Client: The target is an archaeal DUF5678 domain-containing protein, or possibly one domain of it: MSLNVESDYYMKMDMTPYMGEWIAIRGKEVIAHAKSFGDVHTMVSKVTDPSSVLFVPVSDADSLIL

The starting design is an 80-residue minibinder: MSLFEKIEKIMEKNAEKFLKIFKSEKFKKALKEDMGKELEELGIKIGKAESKEELIKLLKSQPAYAMGFFNIYLKVKKNS

Here is the predicted structure of the unmutated complex.
């Protein structure tokens, strides 16, 4: 399973700046963010393979932090 | 425990509900609205899963998008 570094980083990061957006995480860095998935996916696709990054929807009901 | 292990544990505990929700029209609609056409084909595959093992395997093969799918599952579950 890849993306363990990204998911570990997600679990520790401050999501407040990204509330209401989608983010793309590569390594220990948010490399793109936008209000829609389509926009963030397009931004990532210009610089790397989208399957190699972690896409996260950031919302008030974010139970993925469990 | 890693994030993906946490998701897997929740899916194992709630497998019947996951399978039901992922087949539902509410899930298909929410996926189209939230993740657009980019993930429509994968959403169809997820909705065709017939067992817990098949579903977990499919989501583990797509770590890039698994959190998006899980988020939509929670939204649909909350509103159903």
């Amino acid at each position: 399973m890849s993306l363990n570094v990204e998911s570990d980083y997600y679990m520790k990061m401050d999501m407040t700046p990204y509330m209401g957006e989608w983010i793309a995480i590569r390594g220990k860095e948010v490399i793109a963010h936008a209000k829609s998935f389509g926009d963030v996916h397009t931004m990532v696709s210009k610089v790397t393979d989208p399957s190699s990054v972690l896409f996260v929807p950031v919302s008030d009901a974010d139970s993925l932090i469990l | 425990m890693s994030l993906f292990e946490k998701i897997e544990k929740i899916m194992e505990k709630n497998a019947e509900k996951f399978l039901k929700i992922f087949k539902s029209e509410k899930f298909k609609k929410a996926l189209k609205e939230d993740m657009g056409k980019e993930l429509e084909e994968l959403g169809i595959k997820i909705g065709k899963a017939e067992s817990k093992e098949e579903l977990i395997k499919l989501l583990k093969s797509q770590p890039a998008y698994a959190m998006g799918f899980f988020n939509i599952y929670l939204k649909v579950k909350k509103n159903s």

How does it sit?

Consultant: Every structure and binding outcome here is computed, not measured. In the binder's first helix, Leu3 rests against target Ser7, Tyr10 and Met11, Phe4 meets target Met1, Leu3 and Ser7, and Lys6 and Ile10 reach target Leu66. Binder Met35, Glu38 and Leu39 gather around target Phe37. In the fifth helix, Ala64 forms a backbone hydrogen bond with Phe55 on a target strand, with binder Tyr65, Met67 and Asn71 packed nearby. The best design so far serves as the reference.

Client: The first mutant has leucine in place of Ile7, a first-helix residue without steady target contact. Is it likely to gain or lose affinity?

Consultant: Likely to gain, so it becomes the reference. Leu7 meets target Leu66, suggesting that branching farther from the backbone helps it reach this hydrophobic neighbour. Binder Glu38 loses contact with target Phe37, and binder Met67 with target Leu54.

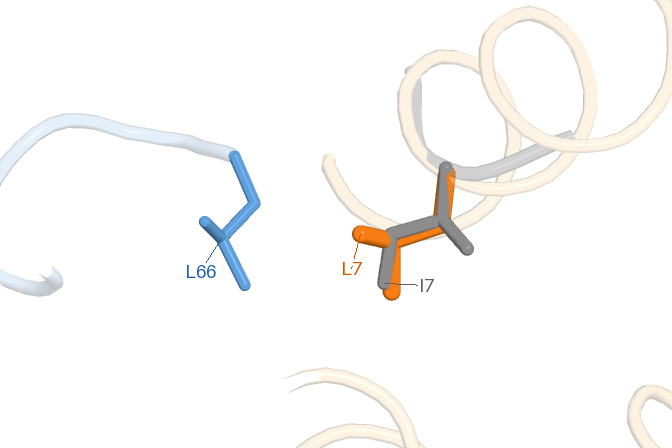
Leucine (orange) in place of Ile7 (gray), with target Leu66 (blue). These views use one predicted model apiece and draw its polar contacts as dashes; only those that persist from model to model count as bonds in the text.

Client: Would you expect glutamine in place of that Leu7, with aspartate in place of second-helix Met35, which touches target Trp22 and Phe37, to loosen the hold?

Consultant: Yes, the predicted hold loosens greatly, and no reliable pose emerges. Polar groups probably suit these hydrophobic surfaces poorly, though either substitution could be responsible.

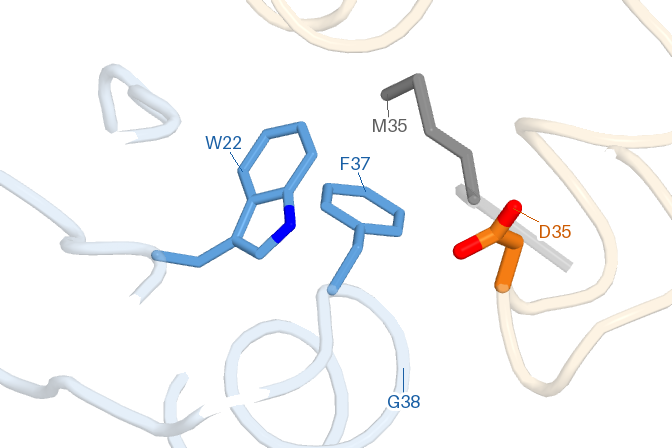
Aspartate in place of Met35, with target Trp22, Phe37 and Gly38.

Client: In the fifth helix, Met67 touches target Tyr10 and Val56, while Leu74 has no steady partner. Does leucine in place of Met67, with phenylalanine in place of Leu74, improve predicted affinity?

Consultant: Yes, predicted affinity improves, and both carry forward. Leu67 keeps those contacts and recovers target Leu54, while binder Lys6 gains target Met11. Phe74 finds no steady partner, so a snugger leucine fit is the plausible, unproven explanation.

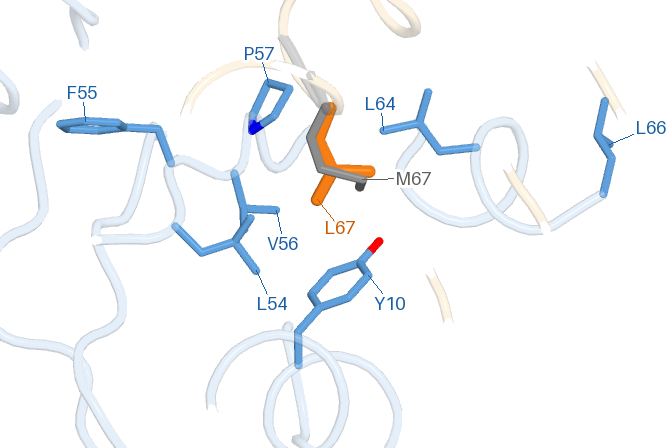
Leucine in place of Met67, with target residues including Tyr10, Leu54 and Val56.

Client: Assess glutamate in place of Lys37, isoleucine in place of Glu38 and lysine in place of Pro63. In the loop, Lys37 has no steady contact and Glu38 touches target His41; fifth-helix Pro63 touches target Leu3.

Consultant: This mutant is likely to gain affinity and becomes the reference. Ile38 covers target Phe37 and His41, and binder Tyr65 now packs against and hydrogen-bonds to that histidine. Lys63 only grazes the target, and Glu37 makes no steady contact. Better hydrophobic cover of the rings may help, but no substitution is isolated.

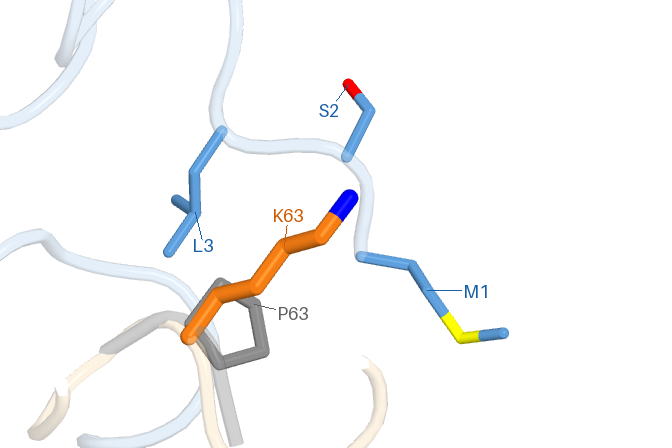
Lysine in place of Pro63, with target Met1, Ser2 and Leu3.

Client: Binder Phe4 touches target Leu3 and Ser7, and second-helix Asp34 brushes target Trp22 and Phe37. Would you expect isoleucine in place of Phe4, with asparagine in place of Asp34, to loosen the hold?

Consultant: Yes, the modelled hold loosens, so the reference stays. Ile4 has no steady contact, while Asn34 brushes the same rings. Losing the phenylalanine's reach seems the likelier cause.

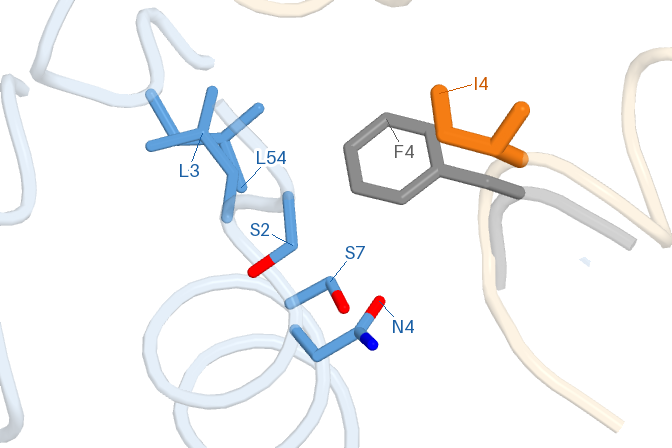
Isoleucine in place of Phe4, with target residues including Leu3 and Ser7.

Client: Does isoleucine in place of Leu7, with phenylalanine in place of Tyr65, improve predicted affinity? Leu7 now lacks steady contact; Tyr65 lies against target Phe37, His41 and Phe55.

Consultant: No, predicted affinity drops. Ile7 also lacks a steady partner. Phe65 keeps both target phenylalanines but loses the packing and hydrogen bond with target His41. The missing hydroxyl probably matters, although position 7 may contribute.

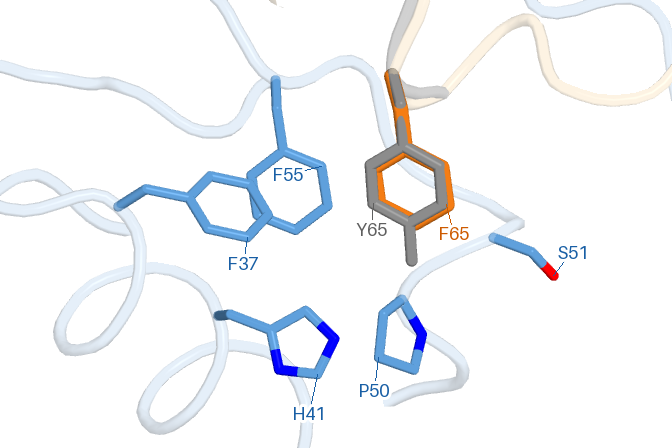
Phenylalanine in place of Tyr65, with target residues including Phe37, His41 and Phe55.

Client: Assess glutamate in place of Asp34, leucine in place of Lys63 and tyrosine in place of Phe70. Asp34 skims target Trp22 and Phe37, Lys63 skims target Met1, Ser2, Leu3 and Leu54, and fifth-helix Phe70 has no steady contact.

Consultant: It is likely to lose much affinity, and cannot be placed with confidence. The sparse original contacts don't explain so large an effect.

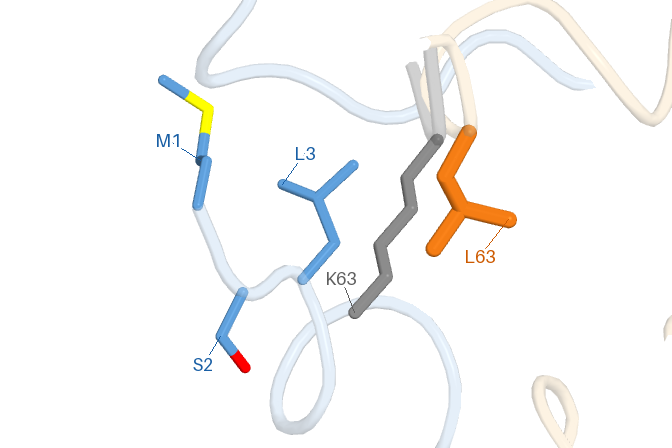
Leucine in place of Lys63, with target Met1, Ser2 and Leu3.

Client: Would you expect lysine in place of Phe4, glutamate in place of Ile38 and proline in place of Gly68 to loosen the hold? Phe4 meets target Leu3 and Ser7, Ile38 covers target Phe37 and His41, and Gly68 grazes target Trp22 and Pro57.

Consultant: Yes, the predicted hold is far looser, with no dependable pose. Two hydrophobic contact residues become charged, and proline may distort the fifth helix; any of these could contribute.

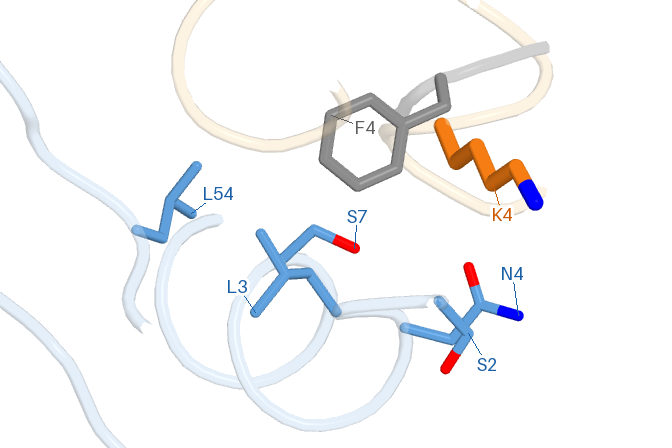
Lysine in place of Phe4, overlaid on the reference pose near target Leu3, Ser7 and Leu54.

Client: Does asparagine in place of Asp34, with tyrosine in place of Phe74, improve predicted affinity? Asp34 lightly touches target Trp22 and Phe37; Phe74 has no steady partner.

Consultant: No, predicted affinity is about steady, and neither is kept. Asn34 retains the light contacts, Tyr74 reaches target Ile65, and binder Asn71 hydrogen-bonds to target Asp62, apparently for little net benefit. Tolerance of Asn34 here also points toward Ile4 as the earlier problem.

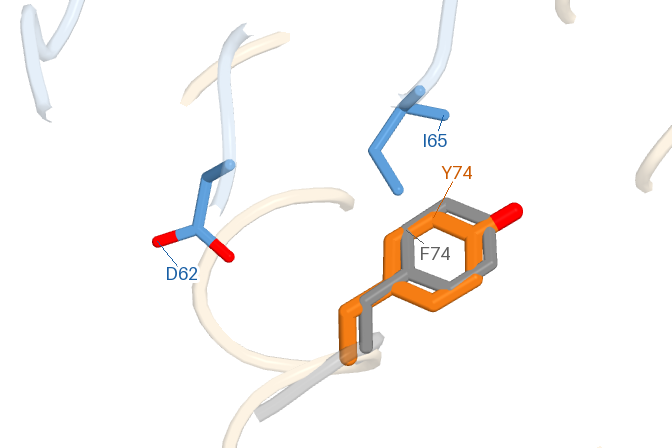
Tyrosine in place of Phe74, with target Asp62 and Ile65.

Client: Assess glutamate in place of Ala64 and glutamine in place of Tyr65. Ala64 touches target Ser51 and bonds to the target strand; Tyr65 sits among target Phe37, His41 and Phe55.

Consultant: A large affinity loss is likely, and the pose is uncertain. Glutamate may crowd the backbone pairing, while glutamine can hydrogen-bond but offers no aromatic face.

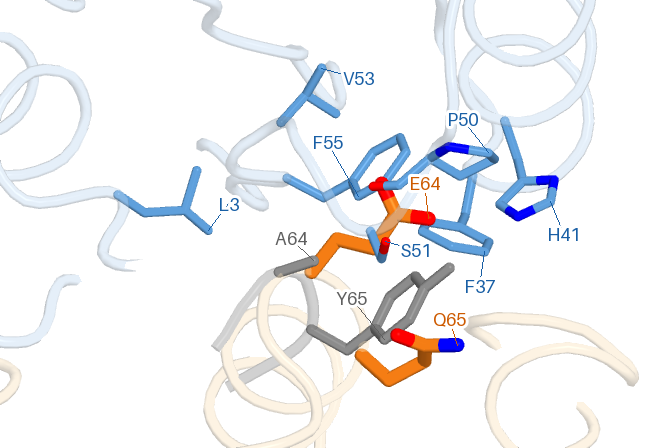
Glutamate in place of Ala64 and glutamine in place of Tyr65, overlaid on the reference pose near target Phe37, His41, Ser51 and Phe55.

Client: Binder Leu67 touches target Tyr10, Leu54 and Val56, and binder Asn71 touches target Pro57. Would you expect alanine in place of Leu67, with aspartate in place of Asn71, to loosen the hold?

Consultant: Yes, the computed hold loosens sharply. Ala67 retains only target Val56, Asp71 still meets target Pro57, and binder Tyr65 loses its hydrogen bond. Despite new first-helix contacts, alanine probably leaves a costly gap; the added charge may also hurt.

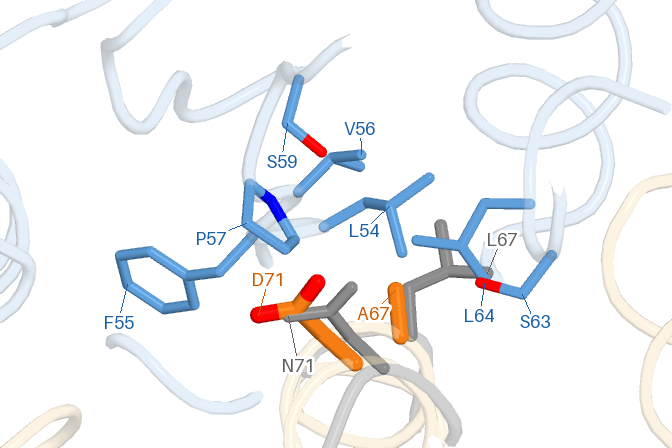
Alanine in place of Leu67 and aspartate in place of Asn71, with target residues including Leu54, Val56 and Pro57.

Client: Does predicted affinity improve with phenylalanine in place of Lys6, valine in place of Asp34 and isoleucine in place of Tyr65? Lys6 meets target Met11, Asp34 brushes target Trp22 and Phe37, and Tyr65 engages target Phe37, His41 and Phe55.

Consultant: No, predicted affinity drops steeply, with no trustworthy pose. Removing tyrosine's ring and hydroxyl is a plausible cause, consistent with the other mutants there, though none changes it alone.

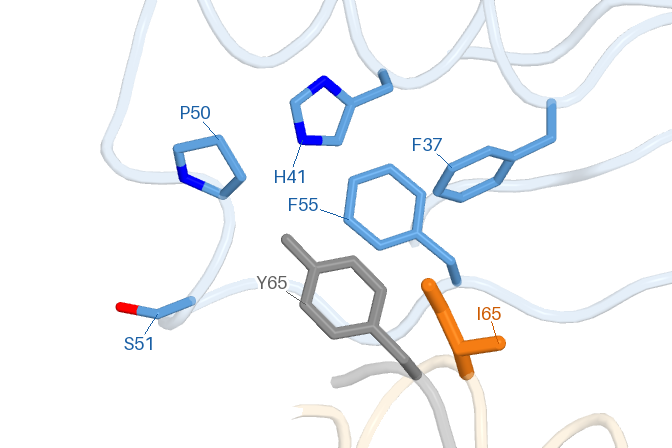
Isoleucine in place of Tyr65, with target residues including Phe37, His41 and Phe55.

Client: Assess leucine in place of Phe4, which rests on target Leu3 and Ser7.

Consultant: Likely to lose affinity. Yet Leu4 keeps both contacts and adds target Leu54, while binder Ser2 hydrogen-bonds to target Asn4. The contacts don't explain the loss; perhaps a flat ring fits better than either leucine or isoleucine.

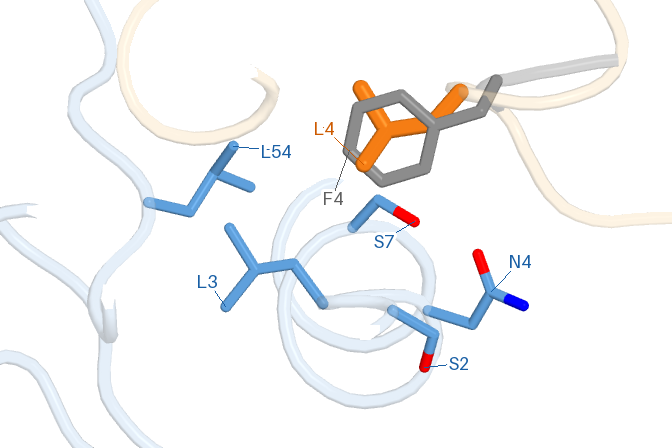
Leucine in place of Phe4, with target residues including Leu3, Asn4, Ser7 and Leu54.

Client: Would you expect just leucine in place of Lys63 and tyrosine in place of Phe70 to loosen the hold? Lys63 grazes the target's N-terminus and Leu54; Phe70 lacks steady contact.

Consultant: Yes, the predicted hold loosens greatly, and the pose is unreliable even without Glu34. The contacts offer no clear reason, though tyrosine's hydroxyl might disturb the binder's own packing.

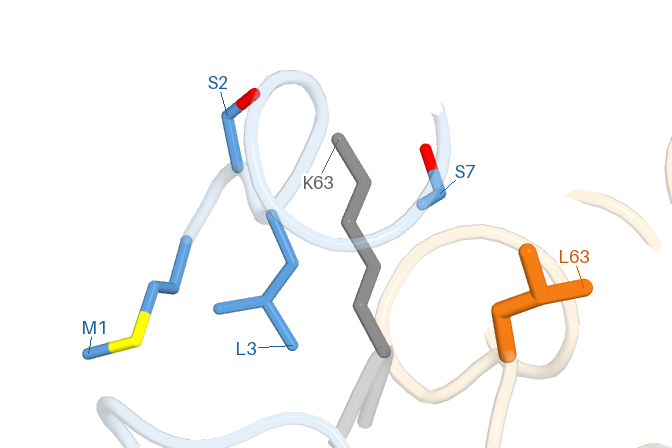
Leucine in place of Lys63, with target Met1, Ser2, Leu3 and Ser7.

Client: Does predicted affinity improve with leucine in place of Ile38, serine in place of Leu39 and alanine in place of that same Lys63? Both loop residues touch target Phe37, and Ile38 also meets target His41.

Consultant: No, predicted affinity falls a long way, leaving no convincing pose. Serine may strip hydrophobic cover from target Phe37, but every mutant replacing Lys63 also fares badly, so the cause remains open.

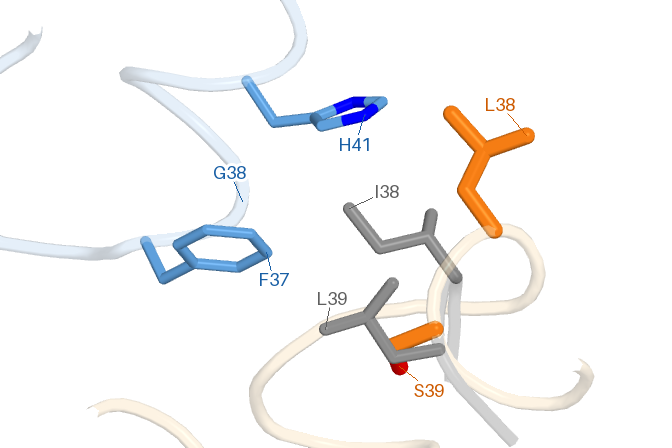
Leucine in place of Ile38 and serine in place of Leu39, with target Phe37, Gly38 and His41.

Client: Assess isoleucine in place of binder Leu3, which touches target Ser7, Tyr10 and Met11.

Consultant: Predicted affinity roughly holds, and the reference stays. Ile3 loses target Met11 but keeps the other two and adds a backbone hydrogen bond to target Ser7, possibly an even trade.

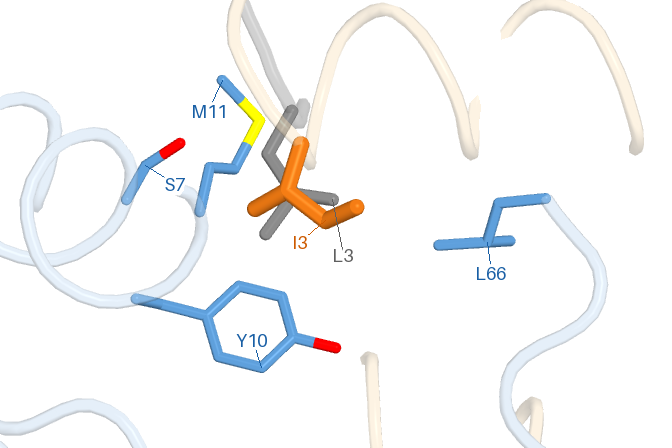
Isoleucine in place of binder Leu3, with target Ser7, Tyr10, Met11 and Leu66.

Client: Which design comes out best?

Consultant: The fourth mutant, predicted to bind far better than the start, carrying Leu7, Glu37, Ile38, Lys63, Leu67 and Phe74: MSLFEKLEKIMEKNAEKFLKIFKSEKFKKALKEDMGEILEELGIKIGKAESKEELIKLLKSQKAYALGFFNIYFKVKKNS

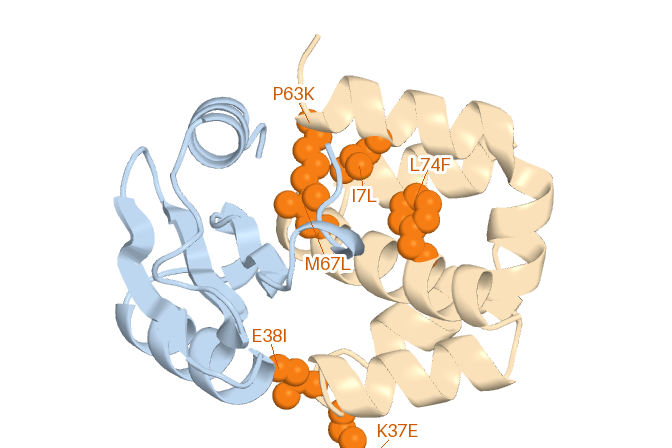
The final complex, with the target pale blue, the binder pale orange and side chains that differ from the start as orange spheres.

Client: What does this target want from a binder?

Consultant: The predictions favor hydrophobic cover of target Phe37 by binder Met35, Ile38 and Leu39. Along the target strand, they favor small Ala64 for backbone pairing, Tyr65 for its ring and hydrogen bond to target His41, and Leu67 against target Tyr10, Leu54 and Val56. In the binder's first helix, they prefer phenylalanine at position 4 and accept leucine or isoleucine at 3.

They disfavor making those hydrophobic contacts smaller or charged, putting proline at binder position 68, or replacing Lys63 and Phe70 together, though these warnings come largely from combined substitutions.